# Side-chain swaps in a minibinder for a bacterial thioesterase

The target is a thioesterase superfamily protein from Oxalobacteraceae.

Target sequence: MKFTLPIQIRFAHCDPAGIVFYPRYFEFFNTVIEDWCEHGLGSSFREMHMQLGYGLPTAHVECSFLKPSELGEILQAQLSLTKVGNTSLHVEIALLGPDAVQRVLAKMVLVLMDMKTRKAISLPVSLRQKMMPYLKEVLGTEL

Starting binder: MKEDIRLEKLSEDKFKLTIDFYYDFDGGDYYSSGKFYFSKDFLSEEFIKDLVKGFKEYFMSNFQ

Structure prediction before any mutation:
């Protein structure tokens, strides 16, 4: 399944021509990931960071800019997992415009990390189990 | 911190910007990368400059 989130393009996100300033998409990706962790996995960034001392930093990004988006549009963010590693997540985020037209497609590698020791840590089993519904079908890799 | 930035033309209407960051931190070396794909219509000095700056800022936020 996919985690979905509407993102309204606001004035603060845009250049003077009313087009999304491209670095703002990184903020949108973070918002989608944080909301997914809280509402999809039951593990808020507040709990993770402030109580457990864990973080989920981004190690790598691949991003395709397919079409510009304008002030006042609402994009539908869709998040799925392409891989759940021992310490890492491979996340795909699509930002869709009207009629499900892709505006931006991002593939990201996130690493679960103990922020005091700065070491990657294994995903807890309970968290891994909650991630499984979001894992995309792996038929191509199982064959 | 070291950064390596490369712009490649993949086809007539497809470009790839690669941004690699290498940095030292207590206990080891770290590496992060961004790869950004776009058509010729996006290509401008301003777009490239904004992406490089924005990704660098995004990556550095990991250390809060």
């Amino acid at each position: 399944m996919k985690f979905t989130l509407p993102i309204q393009i606001r004035f603060a996100h845009c250049d003077p021509a009313g087009i999304v300033f491209y670095p703002r998409y990184f903020e949108f990706f973070n918002t989608v990931i944080e909301d997914w962790c809280e509402h999809g996995l039951g593990s808020s960034f507040r709990e993770m960071h402030m109580q457990l001392g864990y973080g989920l930093p981004t190690a790598h990004v691949e991003c395709s800019f397919l079409k510009p988006s304008e002030l006042g549009e609402i994009l539908q963010a869709q998040l799925s997992l392409t891989k759940v590693g021992n310490t890492s997540l491979h996340v795909e985020i699509a930002l869709l415009g009207p009629d499900a037209v892709q505006r931006v497609l991002a593939k990201m590698v996130l690493v679960l990390m103990d922020m005091k020791t700065r070491k990657a840590i294994s995903l807890p089993v309970s968290l891994r189990q909650k991630m499984m519904p979001y894992l995309k079908e792996v038929l191509g890799t199982e064959l | 911190m070291k950064e390596d930035i490369r712009l490649e033309k993949l086809s007539e209407d497809k470009f790839k910007l690669t941004i690699d960051f290498y940095y030292d931190f207590d206990g080891g070396d770290y590496y992060s990368s961004g790869k950004f794909y776009f058509s010729k219509d996006f290509l401008s000095e301003e777009f490239i400059k904004d992406l490089v700056k924005g990704f660098k800022e995004y990556f550095m936020s990991n250390f809060q």

All structures here are computer models, and every effect on binding is predicted from them rather than measured.

## 1. What comes of changing binder tyrosine 30 to tryptophan, serine 32 to glutamine and leucine 51 to alanine?

Computed binding drops sharply. On the binder's third strand, Trp30 reaches target Met113, and Gln32 shifts a backbone hydrogen bond from target Ala59 to Thr58. In the binder's helix, Ala51 loses leucine's contact with target Phe26 and Phe65, probably leaving a hydrophobic gap. The starting design remains the current lead.

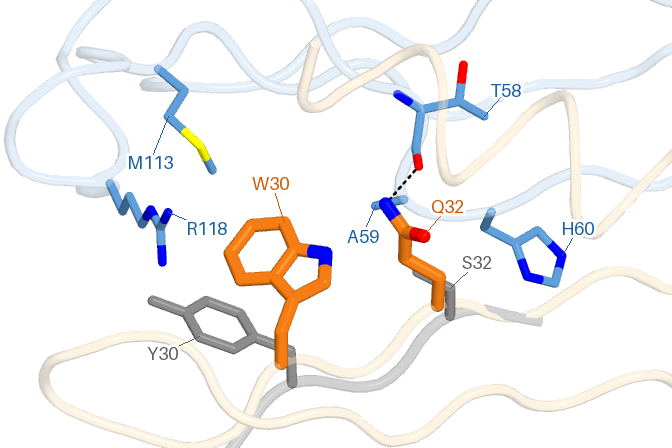
Serine 32 to glutamine and tyrosine 30 to tryptophan near target Thr58, Ala59, His60, Met113 and Arg118, with old side chains gray, new ones orange and target residues blue. In every panel, a dashed line is a polar contact in that particular model; the text follows the consensus of the predictions, so the two can differ.

## 2. What about phenylalanine 25 to leucine, glycine 28 to asparagine and asparagine 62 to glutamine?

Predicted affinity rises. Leu25, on the second strand, still touches target Arg118, while position 28 stays off the interface. The helix's longer Gln62 keeps its hydrogen bond to the target's Thr58 backbone and adds bonding and packing with that residue. This may help, though no swap is isolated. All three carry forward in the new lead.

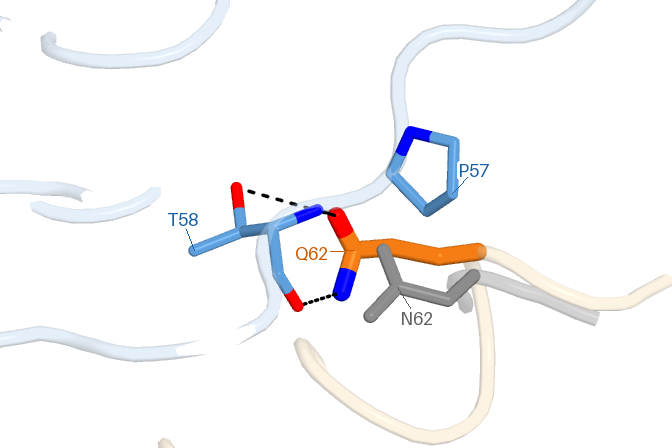
Asparagine 62 to glutamine beside target Pro57 and Thr58.

## 3. How does the binder take lysine 35 to alanine and leucine 51 to phenylalanine?

This design is expected to be a much weaker binder. Ala35 preserves the third strand's backbone pairing but loses lysine's contact with target Glu62, a favorable charge match. Phe51 reaches further, to target Tyr22 and Pro23, yet its bulk may disturb the helix. The lead is unchanged.

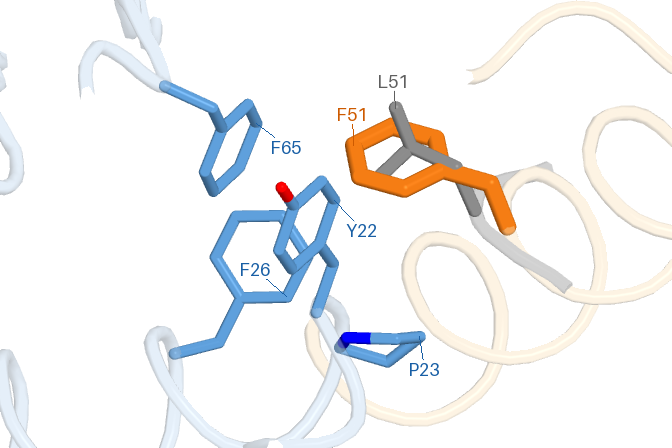
Leucine 51 to phenylalanine among target Tyr22, Pro23, Phe26 and Phe65.

## 4. What follows from phenylalanine 38 to leucine and phenylalanine 42 to leucine?

Computed binding goes far down, and the design is dropped. On the third strand, Leu38 meets target Phe65 more closely than before. The smaller Leu42, in a loop, keeps target Tyr22 but leaves Phe65, Leu66 and Lys67. Either lost ring could be responsible.

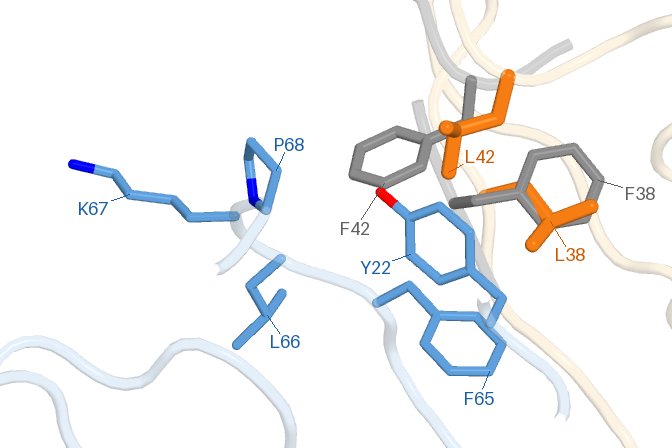
Phenylalanine 42 to leucine and phenylalanine 38 to leucine near target Tyr22, Phe65, Leu66, Lys67 and Pro68.

## 5. Where do lysine 35 to leucine, leucine 51 to lysine and glutamine 62 to leucine lead?

Predicted affinity falls steeply, and the swaps are discarded. The model cannot place this binder reliably, so its contacts are unknown. Chemically, Lys51 would bring charge to target Phe26 and Phe65, while the new leucines could neither complement target Glu62 nor offer side-chain hydrogen bonds to Thr58.

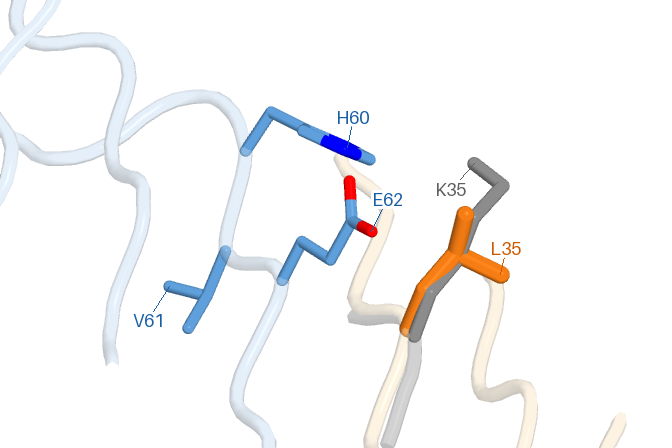
Lysine 35 to leucine, with target His60, Val61 and Glu62.

## 6. What do phenylalanine 36 to tyrosine and phenylalanine 55 to methionine do?

The pair is predicted to be strongly deleterious. Tyr36, on the third strand, retains target Phe26, Cys63 and Phe65 but brings a hydroxyl into nonpolar surroundings. Met55, in the helix, keeps target Phe26 and loses Val61. Both may loosen the hydrophobic core, and neither is kept.

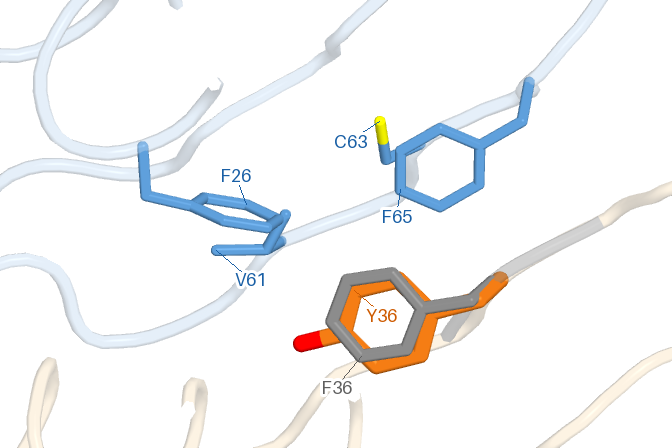
Phenylalanine 36 to tyrosine beside target Phe26, Val61, Cys63 and Phe65.

## 7. How do lysine 35 to glutamine and phenylalanine 38 to methionine fare?

Computed binding is much lower, so the lead stands. Gln35 maintains the strand pairing and touches target His60 as well as Glu62, while position 38 still only grazes target Phe65. These contacts explain little; losing lysine's charge or a ring that supports the binder's fold might matter.

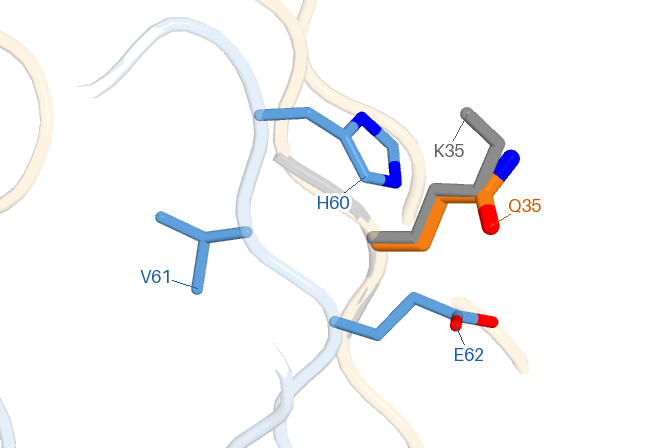
Lysine 35 to glutamine beside target His60, Val61 and Glu62.

## 8. What happens with phenylalanine 36 to leucine and phenylalanine 47 to methionine?

A far weaker binder is expected, and it is set aside. Leu36 no longer reaches target Cys63, and the helix's Met47 keeps target Tyr22 but loses Phe65. Both remain hydrophobic, which suggests that size and shape also count on this aromatic surface.

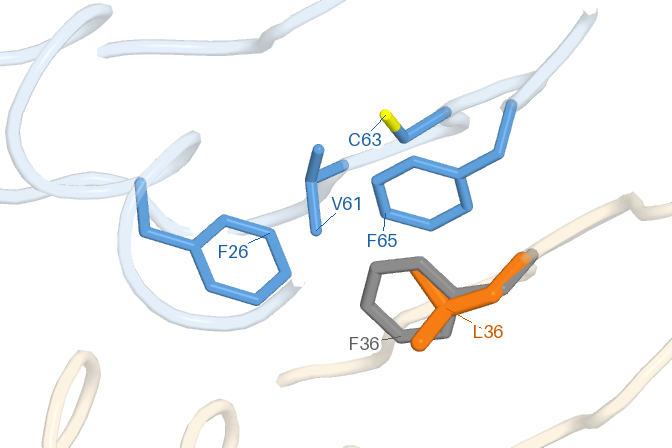
Phenylalanine 36 to leucine near target Phe26, Val61, Cys63 and Phe65.

## 9. And phenylalanine 36 to tyrosine with phenylalanine 63 to tyrosine?

Predicted affinity falls a long way, leaving the lead in place. Tyr36 keeps its target neighbors and adds Val61, while Tyr63, at the helix's end, still lies against target Pro57 and Met113. The contacts give no clear cause, though burying hydroxyls could be costly.

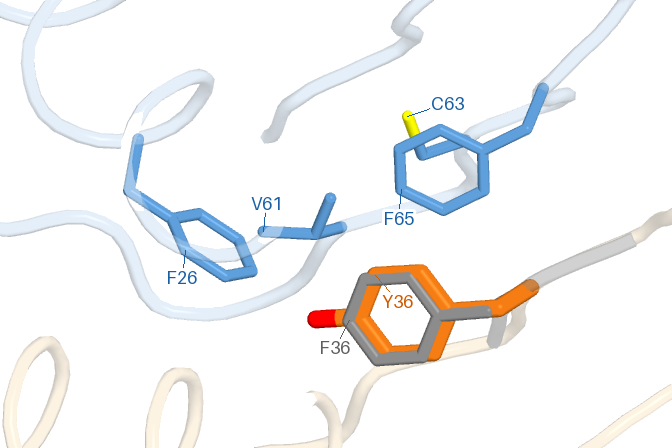
Phenylalanine 36 to tyrosine among target Phe26, Val61, Cys63 and Phe65.

## 10. What is the effect of serine 33 to asparagine and phenylalanine 47 to arginine?

Computed binding goes down. On the third strand, Asn33 reproduces serine's hydrogen bonds to target Ala59, His60 and Val61. Arg47 leaves target Tyr22 and Phe65 for a salt bridge with Asp15, which may not repay the lost packing. Neither swap is adopted.

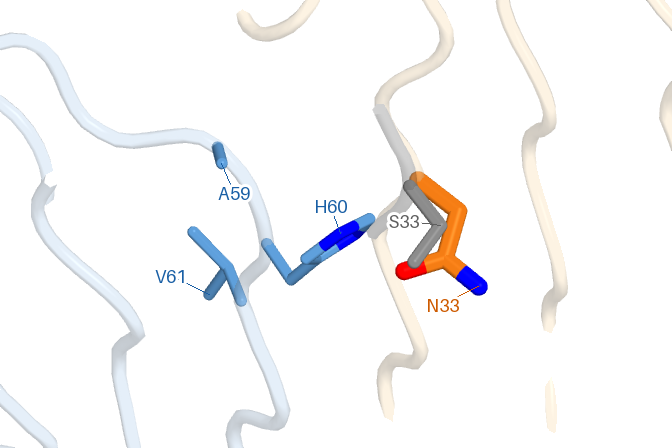
Serine 33 to asparagine beside target Ala59, His60 and Val61.

## 11. How does the binder respond to serine 32 to isoleucine and phenylalanine 55 to isoleucine?

The design is predicted to be highly deleterious and goes no further. Ile32 touches target Ala59 but has no hydroxyl to bond with its backbone. Ile55, like methionine earlier, holds target Phe26 and loses Val61, suggesting that a ring spans them better.

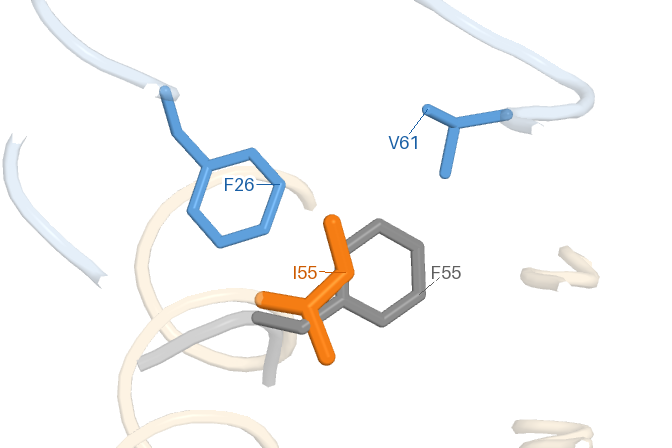
Phenylalanine 55 to isoleucine near target Phe26 and Val61.

## 12. What results from phenylalanine 36 to histidine and phenylalanine 42 to tryptophan?

Predicted affinity is far lower, and the lead holds. The smaller, polar His36 retains only target Phe26, losing Cys63 and Phe65. Trp42 leaves target Tyr22 and Leu66 and reaches Pro68. Poorer coverage of the hydrophobic center is a likely contributor.

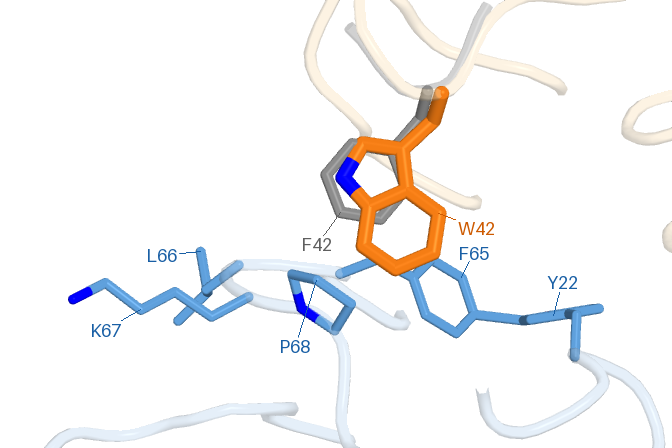
Phenylalanine 42 to tryptophan near target Tyr22, Phe65, Leu66, Lys67 and Pro68.

## 13. What about leucine 25 to glutamine and aspartate 50 to serine?

Computed binding declines steeply, so both are dropped. The polar Gln25 only brushes target Arg118, and binder Asp26 loses its packing there. Ser50, in the helix, keeps target Phe21 and adds Pro23. Such modest changes do not readily explain so large a fall.

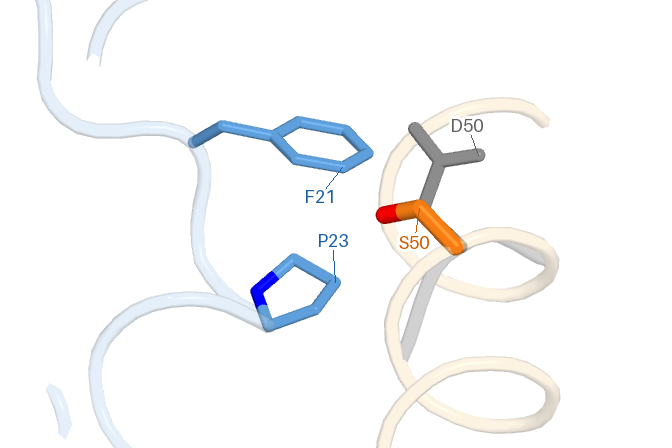
Aspartate 50 to serine beside target Phe21 and Pro23.

## 14. How do serine 33 to leucine and phenylalanine 47 to asparagine turn out?

This is expected to be a much weaker binder than the current lead, which stays. Leu33 loses the side-chain hydrogen bond to target His60 and the backbone pairing with Ala59. Asn47 comes away from target Tyr22 and Phe65 altogether. Both the strand pairing and the aromatic packing appear to suffer.

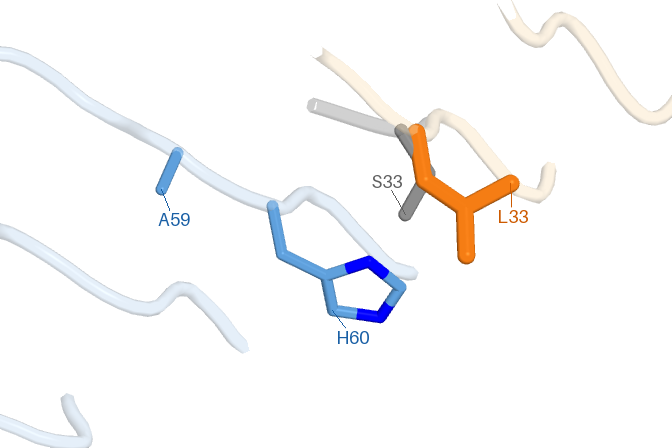
Serine 33 to leucine beside target Ala59 and His60.

## 15. What comes of tyrosine 31 to lysine and glutamine 62 to asparagine?

The pair is predicted to be neutral, and the lead is retained. Lys31, on the third strand, gives up most of tyrosine's contact with target His60. Asn62 touches target Pro57 and Thr58 without glutamine's hydrogen bonds. Those bonds therefore seem dispensable, which cautions against crediting Gln62 for design 2.

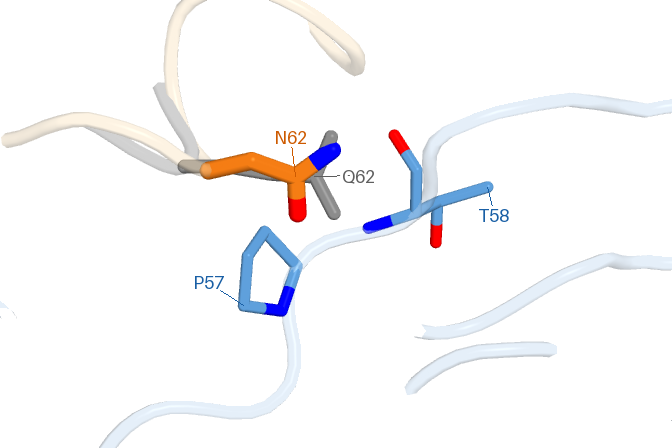
Glutamine 62 to asparagine beside target Pro57 and Thr58.

## 16. What follows from phenylalanine 42 to leucine and phenylalanine 59 to isoleucine?

Computed binding goes up, making this the current lead. Leu42 again touches only target Tyr22, while Ile59, in the helix, settles against target Thr58, which phenylalanine only skimmed. Binder Asp26 gains a salt bridge to target Arg118 and binder Tyr58 reaches Met108, but both also occur in design 4. That design shares Leu42, so the difference presumably lies in gaining Ile59, keeping Phe38, or both.

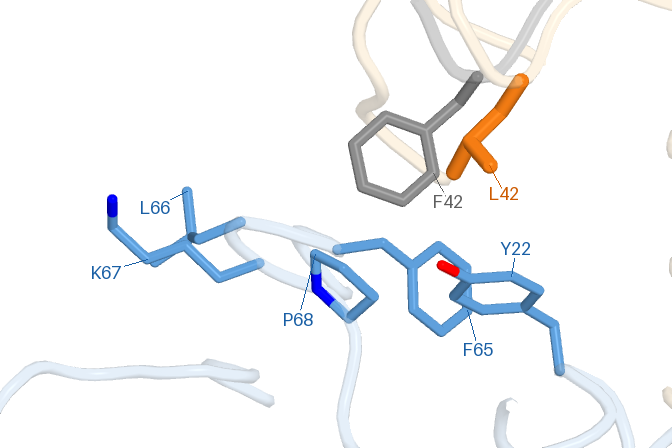
Phenylalanine 42 to leucine near target Tyr22, Phe65, Leu66, Lys67 and Pro68.

## 17. What happens with phenylalanine 47 to proline, phenylalanine 55 to tryptophan and tyrosine 58 to histidine?

Predicted affinity plunges, and these helix swaps are discarded. Pro47 loses target Phe65 and may distort the helix, while Trp55 keeps target Phe26 and Val61. The shorter His58 holds target Phe26 but forfeits tyrosine's contact with Met108 and hydrogen bond to Thr58.

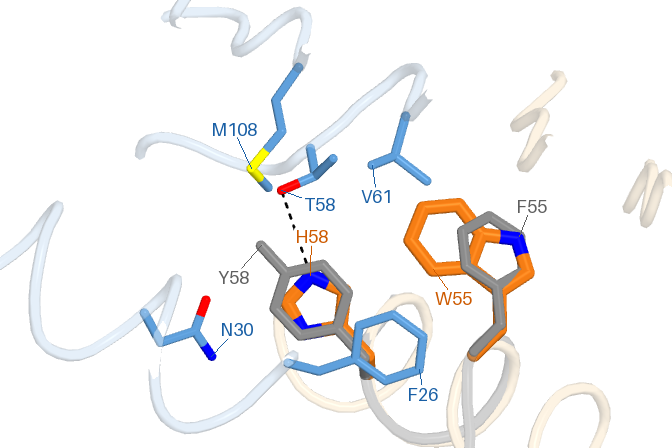
Tyrosine 58 to histidine and phenylalanine 55 to tryptophan near target Phe26, Asn30, Thr58, Val61 and Met108.

## 18. How about serine 33 to threonine and leucine 51 to isoleucine?

Computed binding is essentially unchanged, as is the lead. Thr33 preserves the strand pairing and rests against target His60 instead of hydrogen bonding to it. Ile51 keeps target Phe65 and trades Phe26 for Tyr22. Similar size and chemistry probably explain the tolerance.

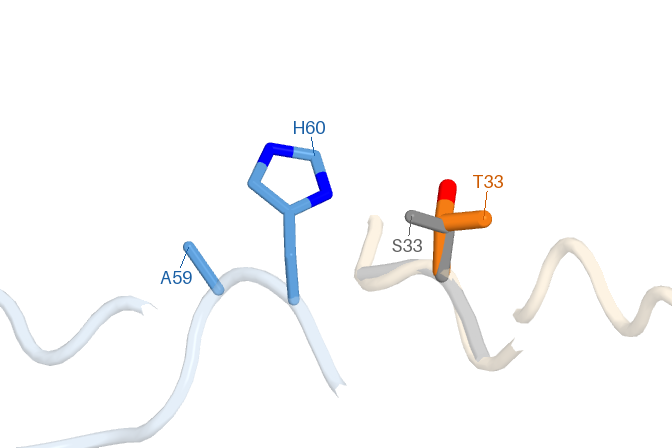
Serine 33 to threonine beside target Ala59 and His60.

## 19. What do phenylalanine 38 to tyrosine, aspartate 50 to glutamate and phenylalanine 55 to lysine do?

The design is predicted to be severely deleterious and is not kept. No reliable binding arrangement emerges. Lys55 is a plausible cause, replacing the ring against target Phe26 and Val61 with a charge, but the added hydroxyl at 38 and longer acid at 50 may contribute.

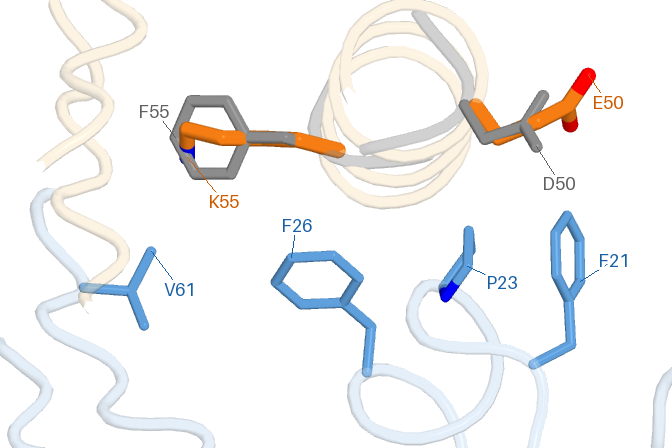
Phenylalanine 55 to lysine and aspartate 50 to glutamate, with target Phe21, Pro23, Phe26 and Val61.

## Which design comes out best, and what does this target want?

Design 16, carrying Leu25, Asn28, Leu42, Ile59 and Gln62, has a confidently modelled interface and far higher predicted affinity than the start.

Its sequence: MKEDIRLEKLSEDKFKLTIDFYYDLDGNDYYSSGKFYFSKDLLSEEFIKDLVKGFKEYIMSQFQ

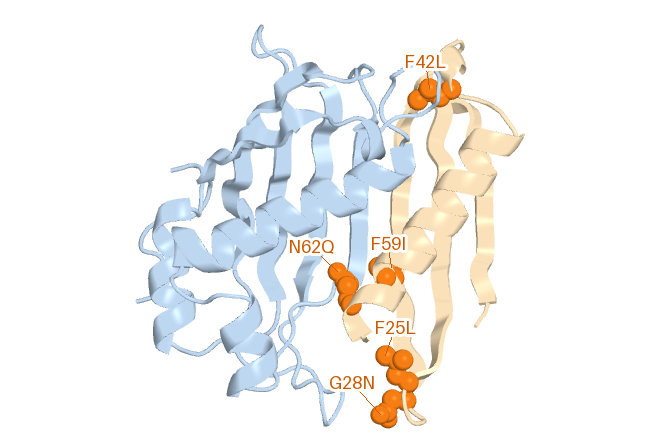
The whole final complex, with the target pale blue, the binder pale orange and side chains that differ from the start as orange spheres.

The predictions favor a binder whose residues 33, 35 and 37 pair backbone to backbone with the target strand from Ala59 to Phe65. Serine or threonine suits position 33, and lysine is favored at 35, beside target Glu62.

Alongside that strand, target Tyr22, Phe26, Val61 and Phe65 appear to want close hydrophobic cover: phenylalanine at binder positions 36, 47 and 55, and leucine or isoleucine at 51. Binder Tyr58 adds both packing and a hydrogen bond to target Thr58. Phe38 seems worth keeping despite its slight contact. The edges look more forgiving, accepting leucine at 42, isoleucine at 59 and either amide at 62.

Because the swaps came in groups, these preferences are inferences. The predictions argue against putting charged or polar groups into the hydrophobic center, shrinking its side chains or disrupting the strand pairing.